The starting design was a 123-residue nanobody that lay along an exposed strand of its target, a DUF1652 domain-containing protein from Pseudomonas. All structures and binding effects described here were inferred by computation, not observed.

Target sequence: MPTRFEAARTLIESSFTPFDCKCTLERDSFSVRIYDATDDMTHLVVTGIPLFKLDTPSGAQQVVDEIRAELAMTRLSSAGALSSF

Starting nanobody, numbered sequentially along the chain: QVQLVESGGGLVQAGGSLRLSCAASGSISSSYAMGWYRQAPGKERELVAAIFSDGSTYYADSVKGRFTISRDNAKNTVYLQMNSLKPEDTAVYYCNFQETRRNVLVVGADGYWGKGTPVTVSS

Predicted starting complex, target first:
Amino acid sequence: MPTRFEAARTLIESSFTPFDCKCTLERDSFSVRIYDATDDMTHLVVTGIPLFKLDTPSGAQQVVDEIRAELAMTRLSSAGALSSF
Amino acid sequence: QVQLVESGGGLVQAGGSLRLSCAASGSISSSYAMGWYRQAPGKERELVAAIFSDGSTYYADSVKGRFTISRDNAKNTVYLQMNSLKPEDTAVYYCNFQETRRNVLVVGADGYWGKGTPVTVSS
């Protein structure tokens, strides 16, 4: 496995507790799945994240920050806002 | 406004194949995701596969390698080719359309849903 993908994967997958996060390698990009570990239900999917964005020191953190923003917007617009985060 | 029409469901024996279609009409944005969800009796609706306007795709682990999502942009139609079907694939399959940002699909966000097409896989 590419070393930069492993490092970025570890950072991203550890950034969304209490939700679980799984990264999946594509040909020249990756996808991220945010889900509830207790029932395996998916909350959010992002696709097409370019692998080259992870070549910079802050690239993986940018991905985390953008996904966190999307999750926060979901909680603001949802009638079923999740109290756990 | 977007209307979605699913078709292609039915009864099939285990190991068989079906192809679902979802035709979208109305005011289609240039940035969107179309996805297939399924709901078995007594279970919550789950995301199965999605395709984004840039052509990128997502598959749930339970269907990866067996199902293929594809799109005909000229017709605004998305297909789900379901191969090697198992009894646990039995569900009502729903098509969903969401306007997106940066290839993000949010499960349960605002969007448009079809009425569903039932699929039964007999053992």

CDR3 ran beside the strand, with N103, L105 and V107 making backbone hydrogen bonds to target T47, V45 and H43. Between them, V104 and V106 packed against target L44 and a neighbouring helix, where R101 and R102 formed salt bridges with target E70 and E66. In CDR2, F52 and S56 met target T47, and Y58 lay on target R33 and V45. Framework D61 paired with target K22. Each step altered the parent, meaning the best nanobody so far.

Predicted affinity after the first step, S56T/Y58F, improved. T56 kept the hydrogen bond to target T47. F58 lost the tyrosine's hydrogen bond to target R33 but still packed on R33 and V45, suggesting that the ring mattered more than its hydroxyl. Binder N103 also gained a hydrogen bond to T47. Both replacements were carried forward.

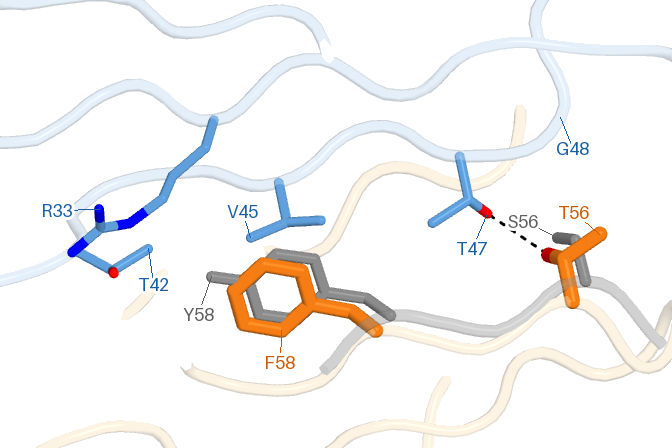
S56T/Y58F near target R33, V45 and T47, with old side chains gray, new ones orange and target residues blue. Dashes in these pictures mark polar contacts in a single prediction; a bond that most other predictions lack is treated as absent in the text.

F52L/T57S, compared with the parent, produced far looser predicted binding, with no reliable placement on the target. F52 had rested on target T47, which T57 only grazed. Losing the broad aromatic face seemed the likelier cause, though the replacements were not separated.

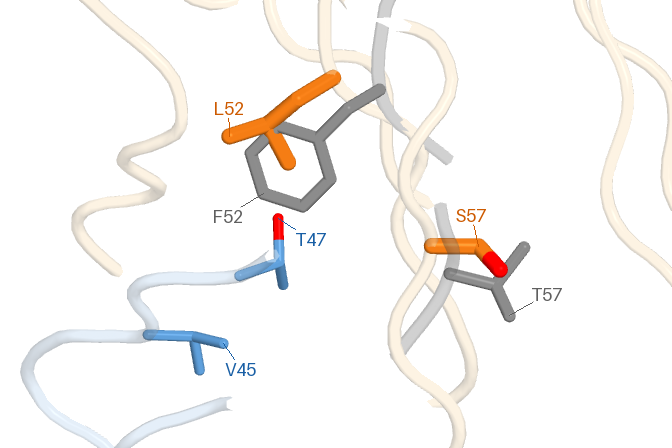
F52L/T57S near target V45 and T47.

The short version for V107I/G108W was a prediction of much worse binding. V107 had packed on target T42 and H43, while G108 had no lasting contact. The variant found no convincing pose, perhaps because the added bulk or the loss of glycine's flexibility disturbed the loop.

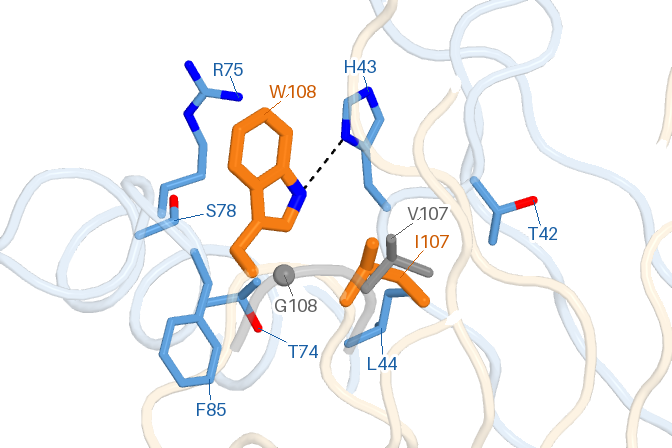
V107I/G108W with target T42, H43, L44 and T74.

Modelled affinity after F58L/L105F fell sharply, and the binding geometry became uncertain. Leucine removed the flat ring that had covered target R33 and V45. L105 had bonded to V45 through its backbone, which phenylalanine could in principle also do, so the contacts did not explain its part.

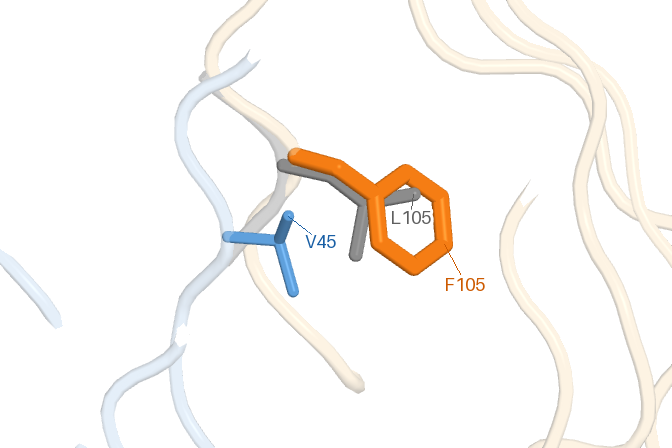
L105F beside target V45.

Set against the parent, F58Y/L105I gave far weaker computed binding and no dependable pose. Tyrosine had already packed on target R33 and V45 in the starting design, so suspicion fell on I105. Branching close to the backbone may have upset its pairing with V45.

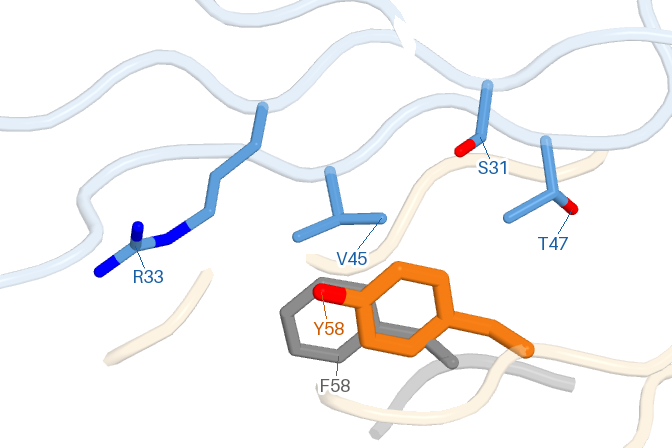
F58Y with target R33, V45 and T47.

For T57Q/V106S, the prediction was worse binding. Q57, like the threonine, only brushed target T47. S106 still touched target T74 and added a hydrogen bond to it, but gave up the valine's packing on target L44. A small polar side chain was probably a poor exchange for that hydrophobic contact.

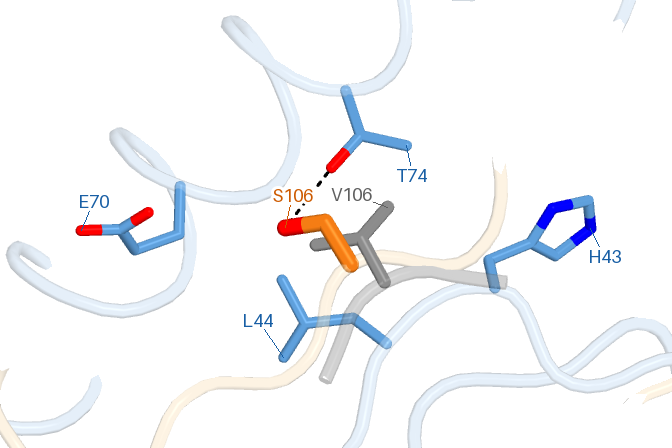
V106S near target L44, E70 and T74.

Expected affinity after L105F/V106I dropped steeply, with no trustworthy complex. The original residues had paired with target V45 and packed on target L44 and T74, respectively. Isoleucine kept position 106 hydrophobic, and L105F had featured in an earlier large loss, making it the stronger suspect.

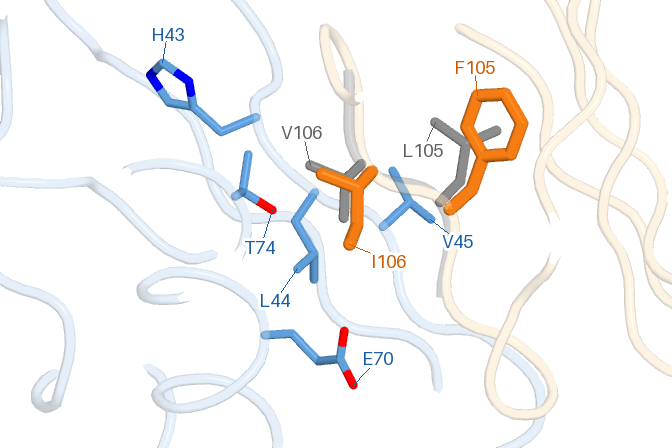
L105F/V106I with target L44, V45 and T74.

F58L/R102S, relative to the parent, produced much looser modelled binding and left the nanobody without a clear position. R102 by then only skimmed target V46, T47 and E66. Removing its charge may have hurt, but F58L again sacrificed the more substantial contact, on target R33 and V45.

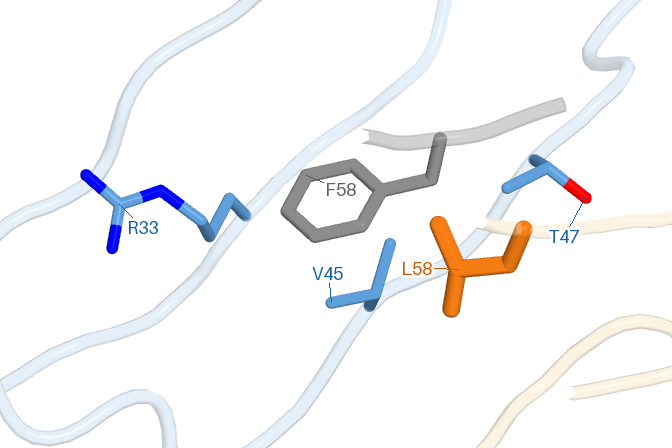
F58L near target R33, V45 and T47.

In short, T56I/T57L was predicted to bind far worse. Isoleucine lacked the hydroxyl with which T56 could hydrogen-bond to target T47, and leucine added hydrophobic bulk at a position that scarcely reached it. No credible pose emerged, possibly because this edge needed a polar partner.

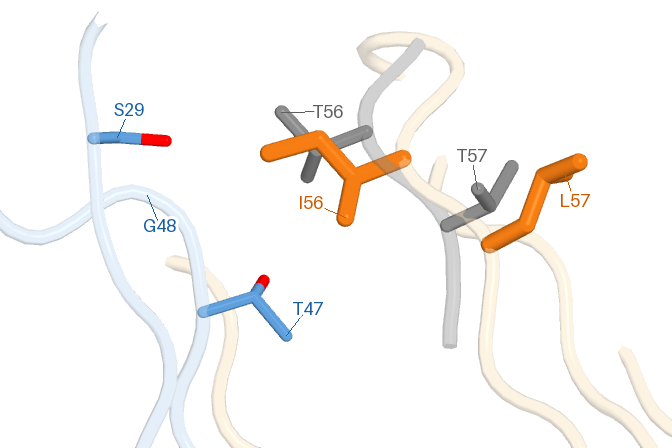
T56I/T57L with target S29, T47 and G48.

Computed affinity after V107P/G111S rose. P107 kept the packing on target T42 but lost the valine's packing and backbone hydrogen bond with target H43. Binder E46 also let go of target M41, and position 111 made no consistent contact before or after. The contacts did not explain the gain, though both replacements could have stiffened the loop. This became the parent.

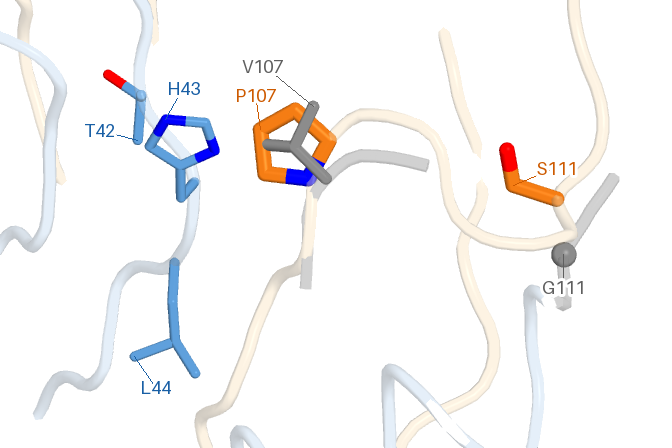
V107P/G111S with target T42, H43 and L44.

Against this parent, D54Y/F58L gave far looser predicted binding, with no well-defined pose. D54 had lain just within reach of target G48, and tyrosine put a large neutral ring there. Leucine at 58 once more removed the aromatic cover from target R33 and V45, a plausible cause in itself.

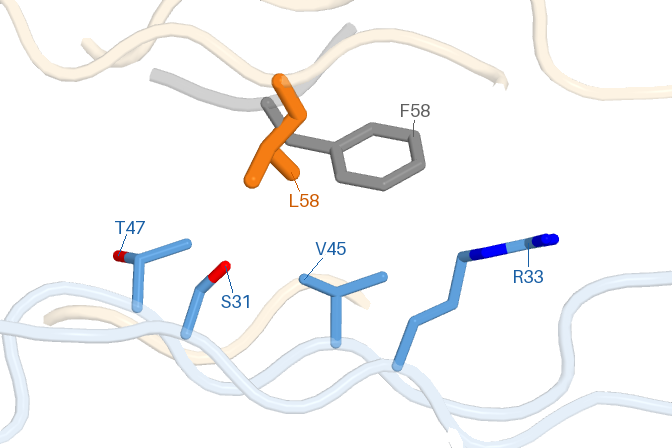
F58L beside target R33, V45 and T47.

The forecast for R102G/A109G was much worse binding. In this parent R102 formed a salt bridge with target E70, and A109 lightly touched target T74. The glycines removed that charge and probably made CDR3 floppier, either of which could explain why the variant could not be reliably placed.

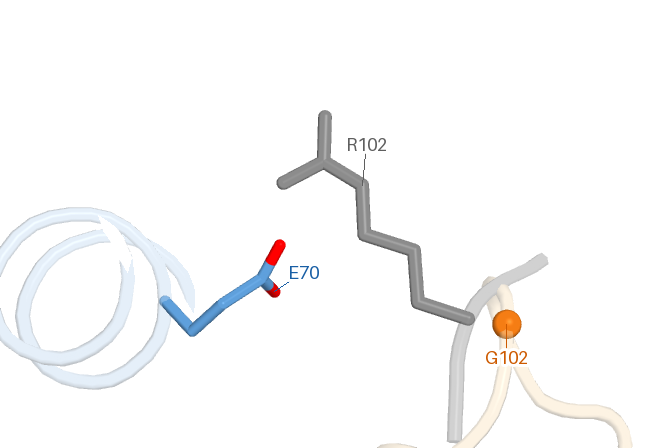
R102G near target E70.

Predicted affinity after T56S/F58Y was essentially unchanged. S56 kept the hydrogen bond to target T47, Y58 packed on target R33 and V45, and binder R101 gained a salt bridge with target E70. This reversed the first step, so that pair's advantage apparently depended on the surrounding sequence. The parent kept T56 and F58.

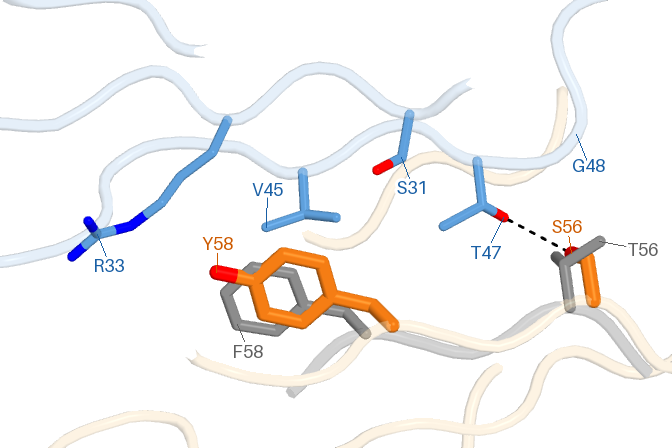
T56S/F58Y with target R33, V45 and T47.

E99V/V106L, compared with the parent, produced tighter modelled binding. L106 packed on target L44 but no longer on T74. Binder P107 gained packing on target H43, and R101 took over from R102 in the salt bridge with target E70. Neither residue at 99 held a target contact. Leucine may have fitted better, or removing the acid may have helped indirectly. Both replacements entered the parent.

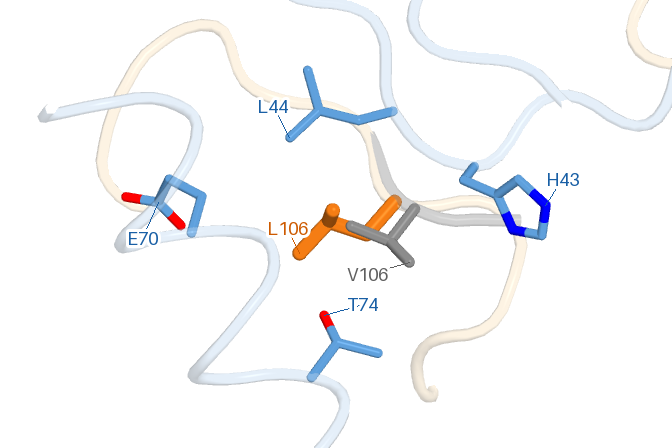
V106L near target H43, L44, E70 and T74.

The short version for F52L/T57P was far worse expected binding, without a settled pose. The ring on target T47 was removed again. T57 hardly touched that residue, but proline could have distorted the CDR2 backbone between two contacting positions, so either replacement might have been responsible.

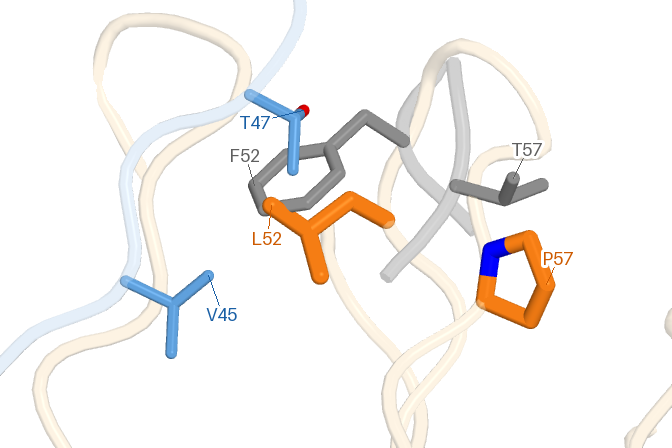
F52L/T57P beside target V45 and T47.

Modelled affinity after F58N/N103W was greatly reduced, and no persuasive complex formed. Asparagine offered little surface to target R33 and V45. N103 had hydrogen-bonded to target T47 through both backbone and side chain, an arrangement that bulky tryptophan was unlikely to reproduce.

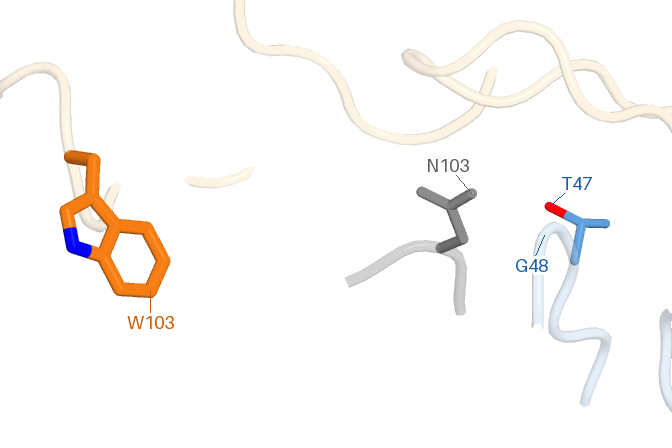
N103W laid onto the earlier design's pose, with target T47 and G48.

Relative to the parent, F58L/L105I gave much weaker computed binding and an unresolved pose. Both original residues had met target V45, one through its ring and one through its backbone. Each replacement had already accompanied large losses, and combining them did not reveal which cost more.

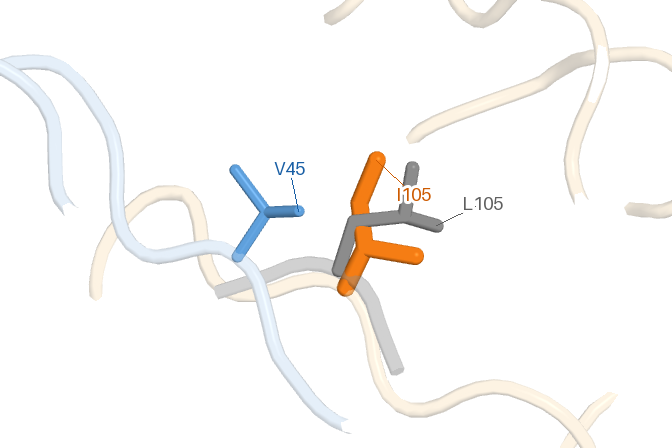
L105I next to target V45.

For F52I/N103I, the prediction was far worse binding, with no secure placement. Both positions had faced target T47. The isoleucines removed the aromatic packing and the amide's hydrogen bonding together, probably leaving that threonine poorly matched.

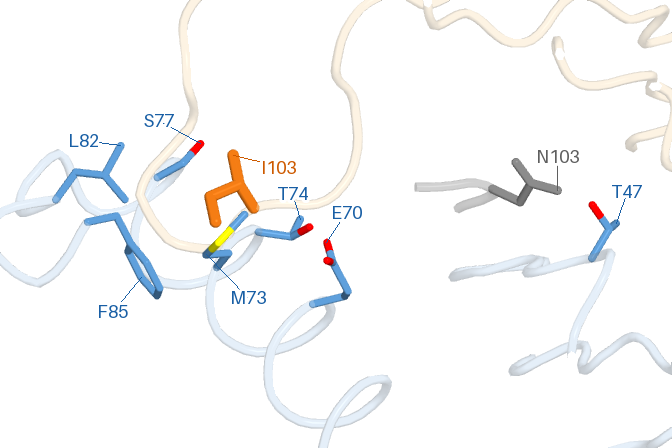
N103I laid onto the earlier design's pose, near target T47, E70 and M73.

The best design overall carried S56T/Y58F/E99V/V106L/V107P/G111S. It was predicted to bind far better than the start, although its modelled interface was only moderately confident.

Final sequence: QVQLVESGGGLVQAGGSLRLSCAASGSISSSYAMGWYRQAPGKERELVAAIFSDGTTFYADSVKGRFTISRDNAKNTVYLQMNSLKPEDTAVYYCNFQVTRRNVLLPGADSYWGKGTPVTVSS

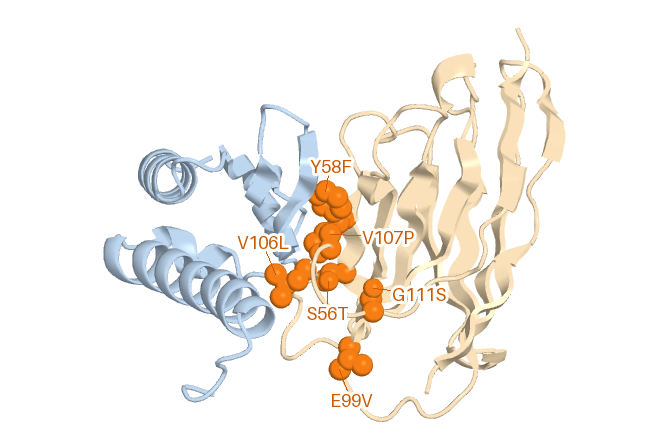
The whole final complex, with the target pale blue, the binder pale orange and side chains that differ from the start as orange spheres.

The predictions favored a binder that paired its CDR3 backbone with target V45 and T47, using asparagine at 103 and leucine at 105. Around T47 they favored phenylalanine at binder position 52 and a small hydroxyl side chain at 56. Target R33 and V45 were best met by an aromatic ring at 58, either phenylalanine or tyrosine. Target L44 suited hydrophobic partners, here V104 and L106, while P107 covered target T42 and H43. An arginine at 101 or 102 complemented target E70, and binder D61 complemented target K22.

The predictions argued against non-aromatic residues at 52 or 58, phenylalanine or isoleucine at 105, and serine at 106. They also disfavored losing the polar side chains at 56 and 103, losing R102, or crowding positions 107 and 108. Every replacement came in a pair, so these preferences remained inferences. Two like-charge approaches, binder E46 near target D40 and binder K64 near target K22, persisted in the final model, and relieving them was untested.